# Designing an antibody Fv against an exosporium leader peptide

An aspartate wedged between a proline and a leucine marks this site, on an exposed loop that mixes acidic side chains with phenylalanines. The target is the exosporium leader peptide from Paenibacillaceae, possibly just one domain of it. All structures and binding outcomes here come from a model, and none is measured.

Target sequence: MTQLIDFRTSTNIVLANEGFPATTFPLGTPVAFGQVGLNVTPSDDNGGIRVLIKGEVGLFIFPDLEFDPVFQVDVVRGTTMNDPIISTTFVQYLAEIPGIQDITITAADFNVPPPQAGPLIYTIFATSVNVELGRPGPENFNASAYTG

Starting Fv: VH: EVQLQESGPSLVKPSQTLSLTCSVTGDIITNRRWSWIRKFPGNKLEYMGYIKSDGLISYHPSLKSRISITRDTSKNQYYLQLNSVTTEDTATYYCASGSTAVWGAGTTVTVSS VL: DIVLTQSPATLSVTPGDSVSLSCRASQSIEWATHWYQQKSHESPRLLIKYTPLSISGIPSRFSGSGSGTDFTLSINSVETEDFGMYFCQQVAEPIKTFGGGTKLEIK

Predicted complex (target, then binder):
């Protein structure tokens, strides 16, 4: 029988347009917008550890962009982009259509090695690949660990 | 890094066609939008129009009847033609990226008999 | 067309003074304003984009503010290299328009 081990949430920006337009996604630099630490130990493992991951990130397409924007969202097991990547999502937009866009993602991790010490960490990153984009929010991230 | 350089005649007679070339380095001409802007005596700036990555054009309404913006992808250049010029077209002409973030050095064109 | 009105036309200051340059739009452009500097014998240089957003390589003494129809470029402690022309630009529409400019000159 599937058992919930732990559920953690990370909310970075609750409301869209808070602080806009002063905060941006810079060109080409991954920005962590959510991180959770799940309380998972080797003794929890009963037939494998599975993790369900959900994220939401808002962005703003400025008028007068040179290029059609490309936006990337990565889910990592760990703390940095050098750790195992669980999911990568690319979205391309039209420069001629400025305004707010919202991205939701669902990702899963399976056969997850339980950490010997400390939390099982997942981090979500946004990268504005080819232009600077607005960062109006919202920004939400959560993960649930299961076994059985 | 993107660089732009205008070239063409510095003197054009009234009623003739003004033709300018913008040479682009540091990017492929089809990767972004490119524009022409002019600065009149007295420091007034006018955005004349642009050519998009797909080759479609847009012109300032006041110039639409006599302006043409074209490009040559093999030479990595784009061009301005302005027909039927008058002394009121005397200005410094700039090529620029479509966002106007990167500007050429500008070339001064005098329309005079 | 969106008309941008800059004031004053000329601003005479002593180095070290702090100044504000005004740009007013004929209709709301929310925050879609850029600011340019043009020194003598040079092409325009982008200083500030989308009202308050900084540009890499531009001194921090330059800042932008405003919204809707009223926009301001502020220069904190003017330096001798800052004298020249300043233009605001609206980027809310595909055919952009510029303000008439403010000349910043030494008193």
């Amino acid at each position: 029988m599937t058992q919930l081990i732990d559920f953690r949430t990370s909310t970075n920006i609750v409301l869209a347009n808070e602080g806009f337009p002063a905060t941006t996604f810079p060109l080409g630099t991954p920005v962590a917008f959510g991180q959770v630490g799940l309380n998972v130990t080797p003794s929890d493992d009963n037939g494998g550890i599975r993790v369900l991951i959900k994220g939401e990130v808002g962005l703003f397409i400025f008028p007068d962009l040179e290029f059609d924007p490309v936006f990337q969202v990565d889910v990592v097991r760990g703390t940095t982009m050098n750790d195992p990547i669980i999911s990568t999502t690319f979205v391309q937009y039209l420069a001629e259509i400025p305004g707010i866009q919202d991205i939701t993602i669902t990702a899963a991790d399976f056969n997850v090695p339980p950490p010997q010490a400390g939390p099982l960490i997942y981090t979500i990153f946004a990268t504005s690949v080819n232009v600077e984009l607005g960062r109006p929010g919202p920004e939400n991230f959560n993960a649930s660990a299961y076994t059985g | 890094e993107v660089q732009l350089q205008e070239s063409g005649p510095s003197l054009v007679k009234p009623s003739q066609t003004l033709s300018l070339t913008c040479s682009v380095t540091g990017d492929i001409i089809t990767n972004r939008r490119w524009s022409w802007i002019r600065k009149f005596p007295g420091n007034k700036l006018e955005y004349m129009g642009y050519i998009k990555s797909d080759g479609l054009i847009s012109y300032h309404p006041s110039l639409k009847s006599r302006i043409s913006i074209t490009r040559d992808t093999s030479k990595n250049q784009y061009y301005l033609q302005l027909n039927s010029v008058t002394t009121e077209d005397t200005a410094t002409y700039y090529c620029a990226s479509g966002s106007t973030a990167v500007w050429g050095a500008g070339t001064t064109v005098t329309v005079s008999s | 067309d969106i008309v941008l009105t800059q004031s004053p036309a000329t601003l005479s200051v002593t180095p070290g003074d702090s100044v504000s340059l005004s740009c007013r739009a004929s209709q709301s452009i929310e925050w879609a304003t850029h600011w340019y500097q043009q020194k003598s014998h040079e092409s325009p240089r982008l200083l500030i984009k989308y009202t308050p957003l900084s540009i890499s390589g531009i001194p921090s003494r330059f800042s932008g503010s405003g919204s809707g129809t009223d926009f301001t470029l502020s220069i904190n402690s003017v330096e001798t290299e800052d004298f020249g022309m300043y233009f605001c630009q609206q980027v809310a529409e595909p055919i952009k328009t510029f303000g008439g400019g403010t000349k910043l000159e030494i008193k």

Numbering runs sequentially along each chain. The aspartate is the target's Asp64, and with Glu66, Asp68 and Glu96 it forms an acidic patch met largely by the heavy chain. The light chain covers the target's hydrophobic Phe20, Phe62 and Pro63 and also reaches Asp64 and Glu132. Each mutant is built on, and compared with, the best design so far: the working design.

1. With heavy-chain Arg32Tyr/Gly98Arg/Ser99Arg and light-chain Tyr50Gln, predicted binding worsens sharply. The model cannot place this mutant reliably, so only the old contacts are known. Heavy-chain Arg32 lies against the target's Glu66 and Phe67, and Ser99 hydrogen-bonds to Glu66. Light-chain Tyr50 rests on the target's Phe62 and Pro63, bonding to the proline's backbone. Extra arginines evidently do not guarantee a fit to this acidic surface.

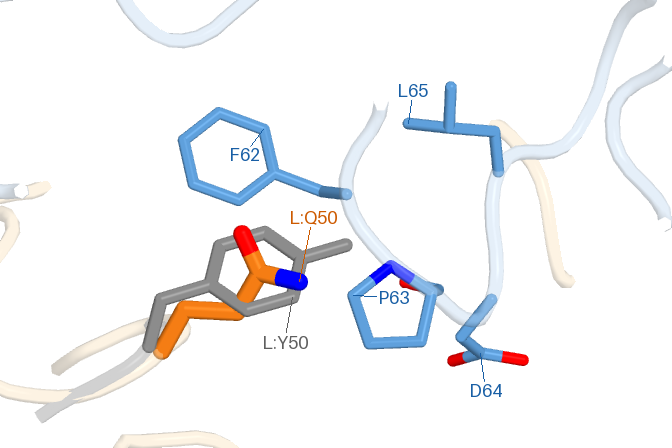
Light-chain Tyr50Gln laid onto the earlier pose beside target Phe62 through Leu65, with the old side chain gray, the new one orange and target residues blue. The close-ups each come from a single predicted structure, whose polar contacts are dashed; the discussion ignores those that don't recur across predictions.

2. The heavy-chain Asn31Arg/Arg33Lys/Lys52Pro and light-chain Tyr50Arg mutant is predicted to bind far worse. Again no dependable pose emerges. The replacements alter heavy-chain Arg33 and Lys52, which form salt bridges with the target's Asp64 and Glu96, and put a charge where the light-chain tyrosine covers hydrophobic surface. Any of these could contribute.

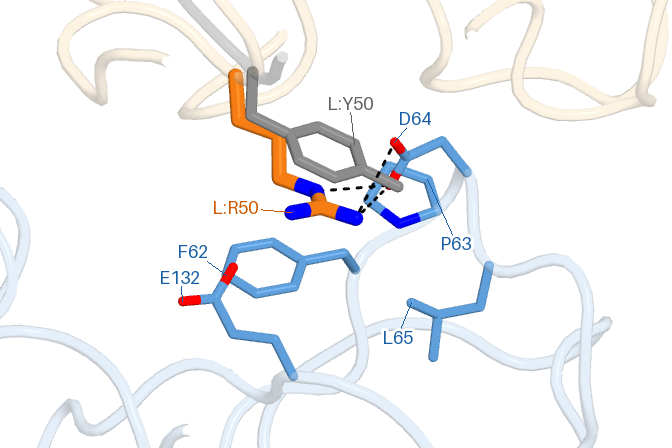
Light-chain Tyr50Arg with target Phe62 through Leu65 and Glu132.

3. For heavy-chain Gly98Lys, computed affinity improves on the working design. The glycine in CDR-H3 only grazes the target's Asp64 and Glu66, whereas lysine forms a salt bridge with Asp64. Heavy-chain Arg33 gives up that aspartate and engages the target's Asp68 and Glu66 backbone instead. The added charge seems to let the binder cover more of the acidic patch. Lys98 is carried forward.

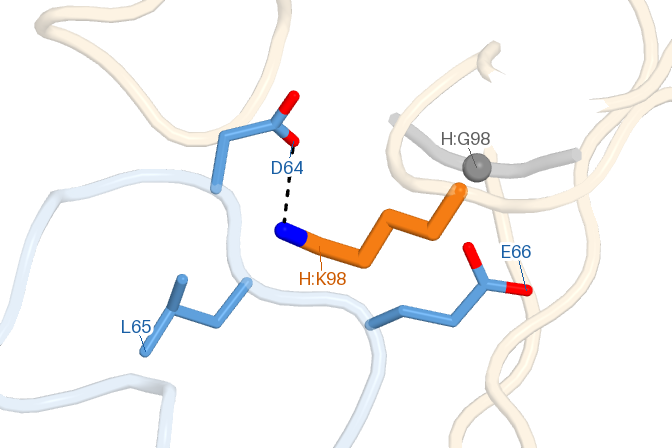
Heavy-chain Gly98Lys with target Asp64, Leu65 and Glu66.

4. When you put light-chain Pro52Met into the binder, predicted affinity holds. In the working design this CDR-L2 proline has no lasting contact with the target, and methionine finds none either. Proline stays.

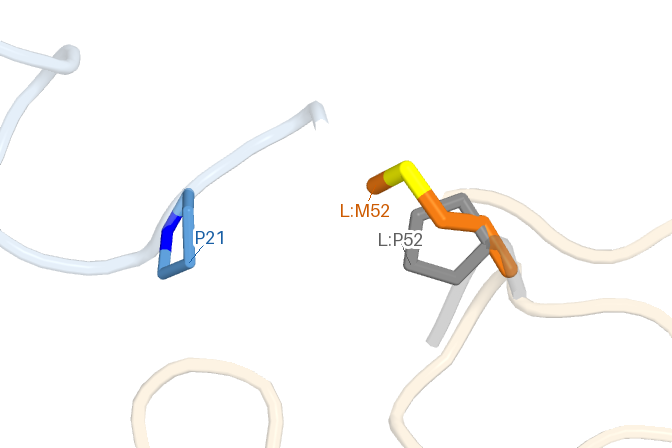
Light-chain Pro52Met with target Pro21.

5. Light-chain Lys49Glu is expected to make the binder less potent. This framework lysine forms a salt bridge with the target's Glu132, and glutamate sets one negative charge beside another. Heavy-chain Arg33 also loses its hydrogen bond to the target's Glu66 backbone. Repulsion is the likely cause, and lysine stays.

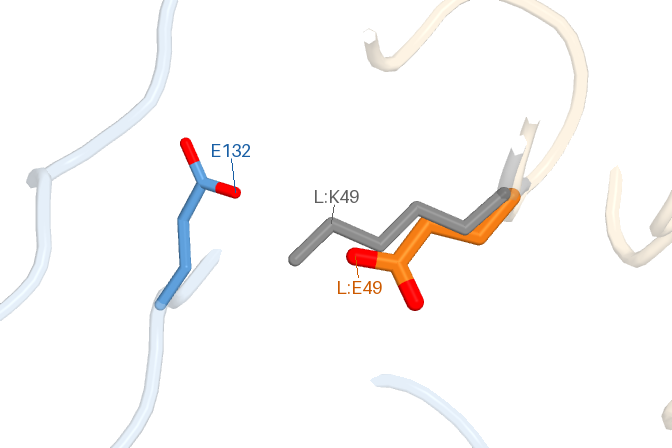
Light-chain Lys49Glu with target Glu132.

6. With heavy-chain Arg33Leu and light-chain Ala32Met/Leu53Val/Val91Trp, the modelled grip is looser. Leucine cannot reproduce the arginine's salt bridges to the target's Asp68 and Glu96 or its bond to the Glu66 backbone. Light-chain Met32 and Trp91 add packing around the target's Pro63, but light-chain Lys49 switches from Glu132 to Asp64, which loses its bridge to heavy-chain Lys98. The extra hydrophobic contact apparently fails to repay the disrupted charge pairs.

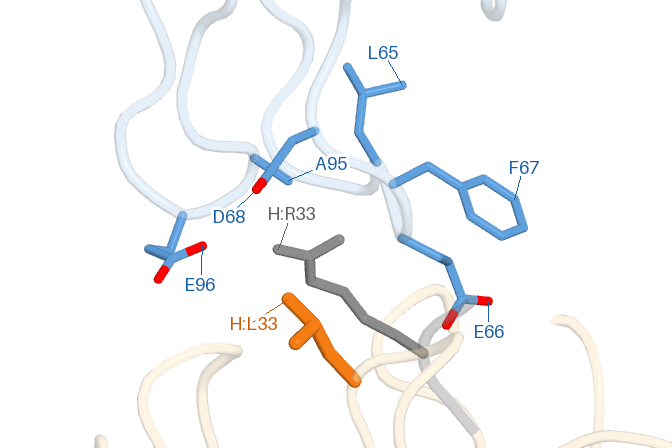
Heavy-chain Arg33Leu with target Leu65 through Asp68, Ala95 and Glu96.

7. For heavy-chain Asn31Gly/Ser53Asn/Lys98Leu with light-chain Tyr50Gly, predicted binding falls steeply. The model settles on no clear pose. Heavy-chain Lys98 can no longer pair with the target's Asp64, and glycine leaves no ring to cover Phe62 and Pro63. Both losses are plausible causes, since the other two positions contribute little direct contact.

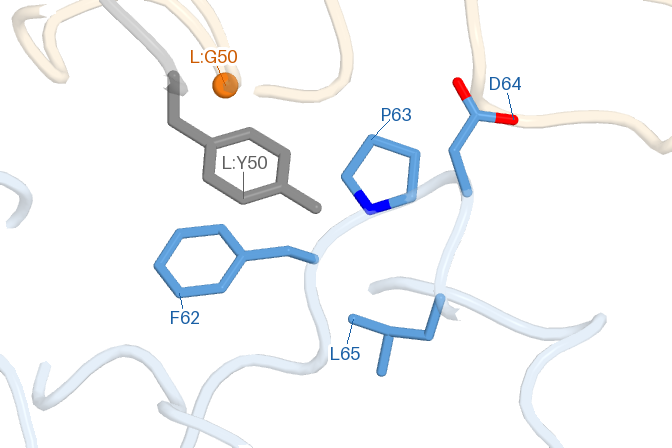
Light-chain Tyr50Gly with target Phe62 through Leu65.

8. The light-chain Trp31Phe/Tyr50Trp/Val91Met/Ala92Met mutant binds much worse in the model. Its placement is uncertain. In the working design, light-chain Trp31 touches the target's Phe20, Val91 touches Asp64, and Tyr50 both packs and hydrogen-bonds. Both aromatic positions stay aromatic, so shape or the missing hydroxyl may matter, as might crowding by the methionines.

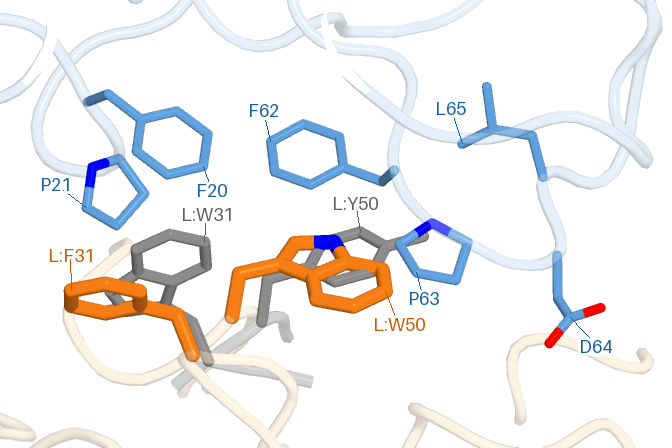
Light-chain Trp31Phe/Tyr50Trp with target Phe20, Pro21 and Phe62 through Leu65.

9. Heavy-chain Ser97Thr/Thr100Gly with light-chain Lys96Trp brings an improvement in computed affinity. Where serine only brushes the target's Glu66, heavy-chain Thr97 hydrogen-bonds and packs against it. Light-chain Trp96 leans on the target's Asp64, which loses its salt bridges to both that position and heavy-chain Lys98. Heavy-chain Arg33 gains packing on the target's Glu66, Ala95 and Glu96, while Gly100 makes no steady contact. A closer fit may outweigh the lost charge pairs. All three replacements are kept.

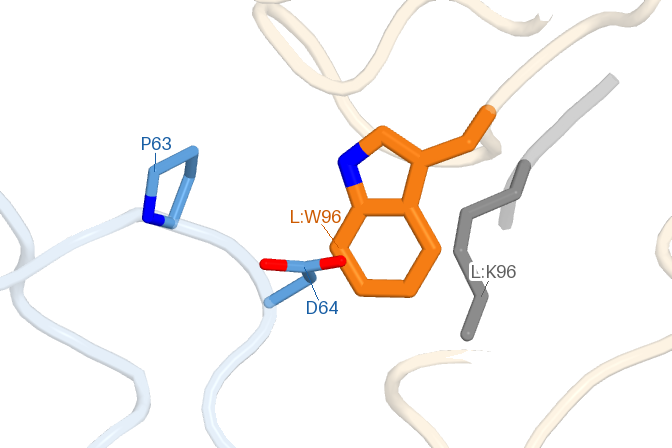
Light-chain Lys96Trp with target Pro63 and Asp64.

10. Put in heavy-chain Lys52Tyr/Gly55Asp and light-chain Trp31Gly/Val91Ile, and predicted affinity rises. Heavy-chain position 52 trades a salt bridge with the target's Glu96 for a hydrogen bond to Asp68, and heavy-chain Leu56 now meets Glu96. Heavy-chain Asp55 stays clear of the target, and light-chain Ile91 preserves the packing on Pro63 and Asp64. Surprisingly, light-chain Gly31 surrenders the tryptophan's broad contact with the target's hydrophobic patch. Removing that bulk may let the loops reseat, though no replacement can be credited alone. All four enter the working design.

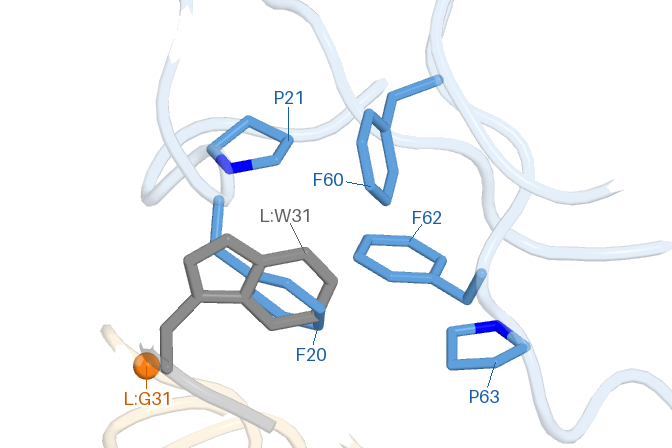
Light-chain Trp31Gly with target Phe20, Pro21, Phe60, Phe62 and Pro63.

11. Heavy-chain Tyr52Phe/Gly100Pro with light-chain Gly31Ser/Tyr50Leu is predicted to lower potency. Heavy-chain Phe52 loses the hydrogen bond to the target's Asp68. Light-chain Leu50 still covers the target's Phe20 and Phe62 but lacks the bond that tyrosine now makes to Asp64. Light-chain Ser31 adds contact with Phe20, and heavy-chain Pro100 barely reaches the target. The pattern suggests that the tyrosine hydroxyls matter, and both tyrosines stay.

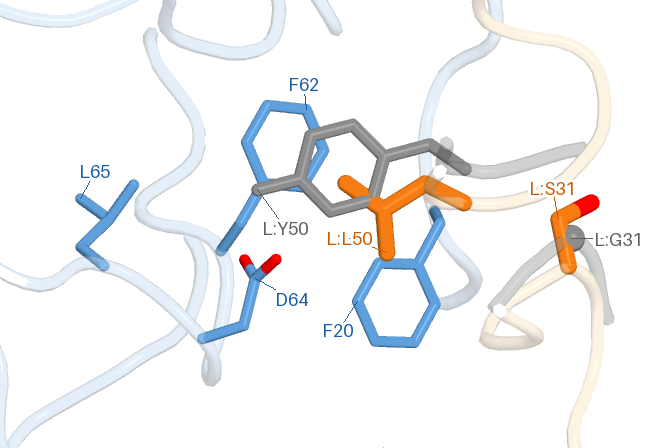
Light-chain Tyr50Leu/Gly31Ser with target Phe20, Phe62, Asp64 and Leu65.

12. With heavy-chain Tyr50Ala/Tyr52Trp/Thr97Gly and light-chain His34Tyr, the expected grip is far looser. No trustworthy pose is found. The four original side chains hydrogen-bond to the target's Glu96, Asp68, Glu66 and Asp64, respectively. Removing or reshaping them together probably dismantles the polar network around the acidic patch.

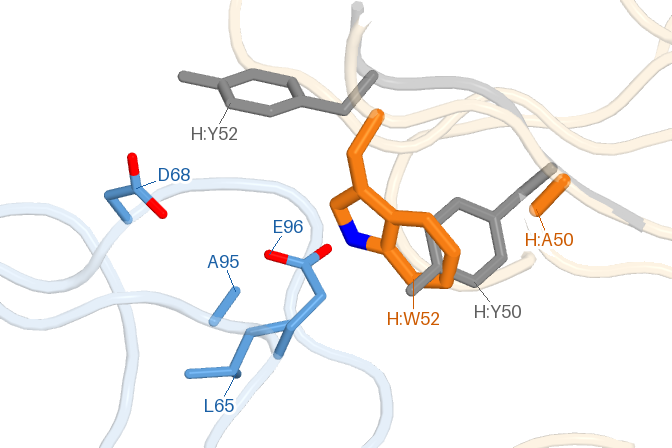
Heavy-chain Tyr52Trp/Tyr50Ala laid onto the earlier pose beside target Leu65, Asp68, Ala95 and Glu96.

13. With light-chain Pro94Thr, predicted binding holds. Neither side chain makes lasting contact from this CDR-L3 position, which presumably explains the tolerance. The working design is unchanged.

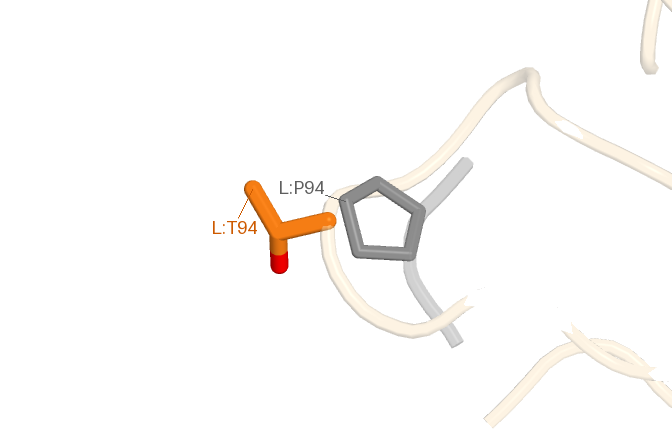
Light-chain Pro94Thr, with no target residue near enough to draw.

14. The light-chain Ala32Leu/Thr33Leu/Thr51Ala mutant is predicted to bind about as well. Position 32 shifts its packing from the target's Phe20 to Pro63, while the other two positions stay out of contact. This looks like an even trade, and it is not adopted.

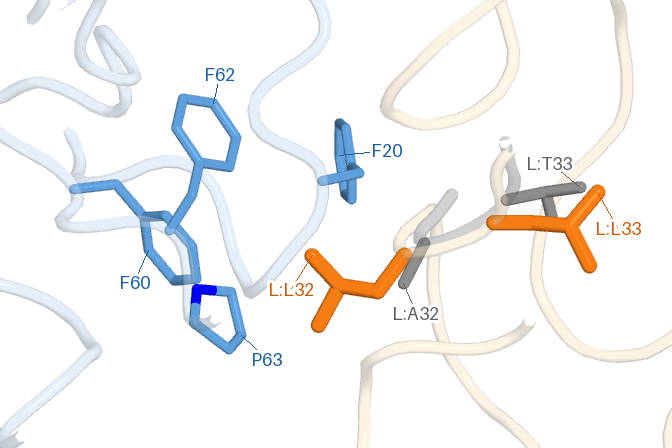
Light-chain Ala32Leu/Thr33Leu with target Phe20, Phe60, Phe62 and Pro63.

15. Heavy-chain Thr30Ser with light-chain Glu30Gly/Ala32Leu leaves computed affinity about level. Light-chain Gly30 gives up packing on the target's Gly19 and a hydrogen bond to the Phe20 backbone, while Leu32 reaches both Phe20 and Pro63. Heavy-chain position 30 makes no steady contact either way. The glutamate's contacts seem either minor or compensated, and nothing is carried forward.

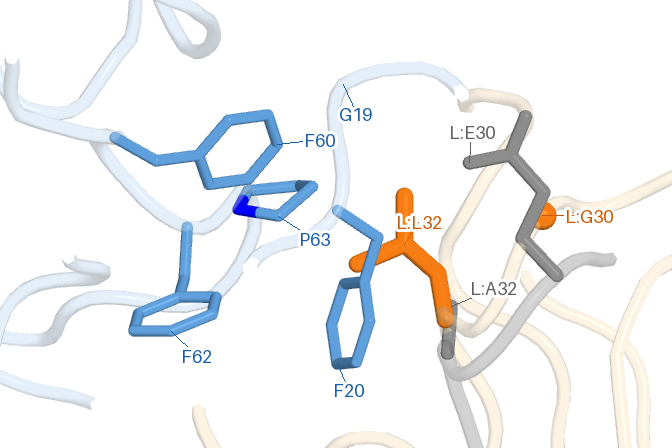
Light-chain Ala32Leu/Glu30Gly with target Gly19, Phe20, Phe60, Phe62 and Pro63.

16. When you put in light-chain Ala32Leu alone, predicted affinity holds. Leucine keeps alanine's contact with the target's Phe20 and adds Pro63, yet the extra packing brings no clear benefit. Alanine stays.

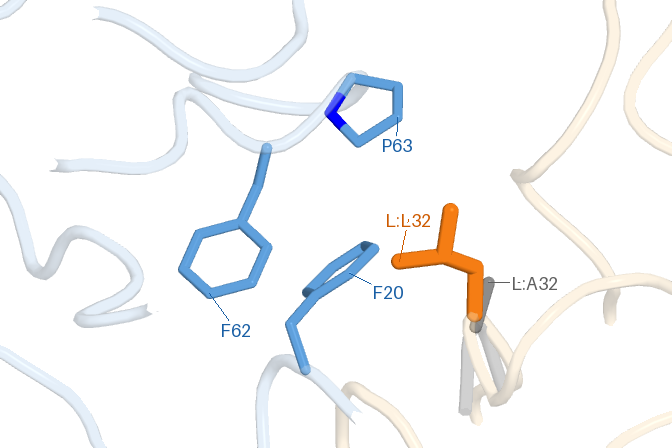
Light-chain Ala32Leu with target Phe20, Phe62 and Pro63.

17. Heavy-chain Arg33Gln/Leu56Thr/Thr97Pro with light-chain Lys49Tyr is expected to make the binder far less potent. The model offers no reliable pose. The replacements neutralize heavy-chain Arg33, partner to the target's Asp68 and Glu96, and light-chain Lys49, partner to Glu132. They also remove heavy-chain Thr97's bond to Glu66 and alter the leucine resting on Glu96. The combined loss is probably too much, and the working design stands.

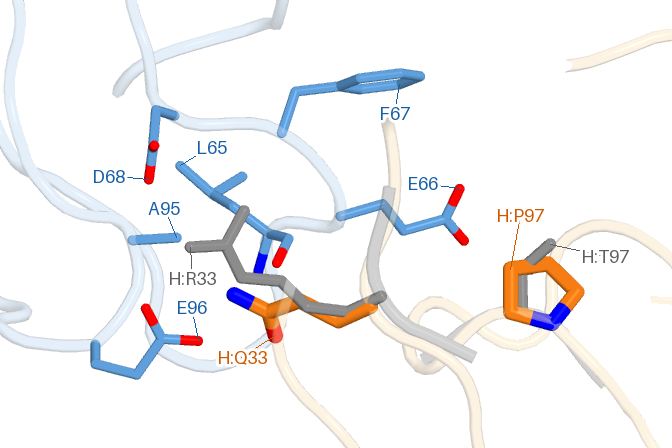
Heavy-chain Arg33Gln/Thr97Pro laid onto the earlier pose beside target Leu65 through Asp68, Ala95 and Glu96.

The best design overall is mutant 10, which carries heavy-chain Lys52Tyr/Gly55Asp/Ser97Thr/Gly98Lys/Thr100Gly and light-chain Trp31Gly/Val91Ile/Lys96Trp. It is predicted to bind far better than the starting Fv, with a confidently modelled interface.

Final Fv: VH: EVQLQESGPSLVKPSQTLSLTCSVTGDIITNRRWSWIRKFPGNKLEYMGYIYSDDLISYHPSLKSRISITRDTSKNQYYLQLNSVTTEDTATYYCATKSGAVWGAGTTVTVSS VL: DIVLTQSPATLSVTPGDSVSLSCRASQSIEGATHWYQQKSHESPRLLIKYTPLSISGIPSRFSGSGSGTDFTLSINSVETEDFGMYFCQQIAEPIWTFGGGTKLEIK

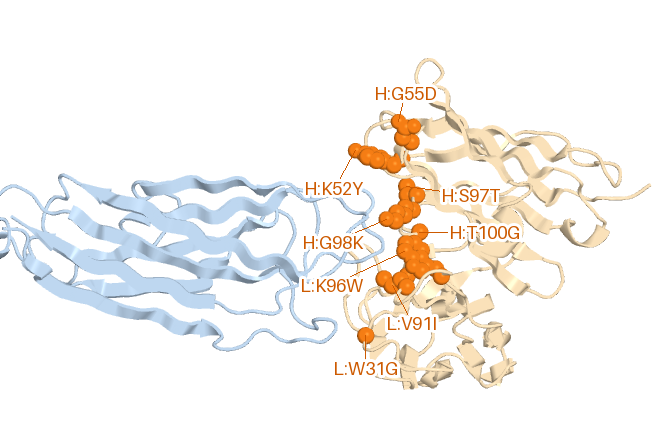
The whole final complex, with the target pale blue, the binder pale orange and side chains that differ from the start as orange spheres.

Against this target, the predictions favor well-placed positive charges surrounded by hydrogen-bond donors. Heavy-chain Arg33 pairs with the target's Asp68 and Glu96. Heavy-chain Lys98 ends up bridging to Glu96 and bonding to the backbone of Pro63 and Leu65, and light-chain Lys49 meets Glu132. The target's Glu66 takes heavy-chain Arg32 and the small hydroxyl side chains of Thr97 and Ser99, while heavy-chain Tyr50 and Tyr52 bond to Glu96 and Asp68.

Around the target's Asp64, the favored arrangement is hydrogen bonding from light-chain His34 and Tyr50, with hydrophobic packing from light-chain Ile91 and Trp96. That tyrosine also covers the target's Phe20 and Phe62, and every mutant replacing it is predicted to bind worse, though always alongside other changes.

The predictions argue against an acid facing the target's Glu132, against neutral residues at heavy-chain position 33, and against stripping the hydroxyls that meet the acidic patch. More bulk at light-chain position 32, or a change at light-chain positions 52 or 94, offers no computed gain in the forms tried.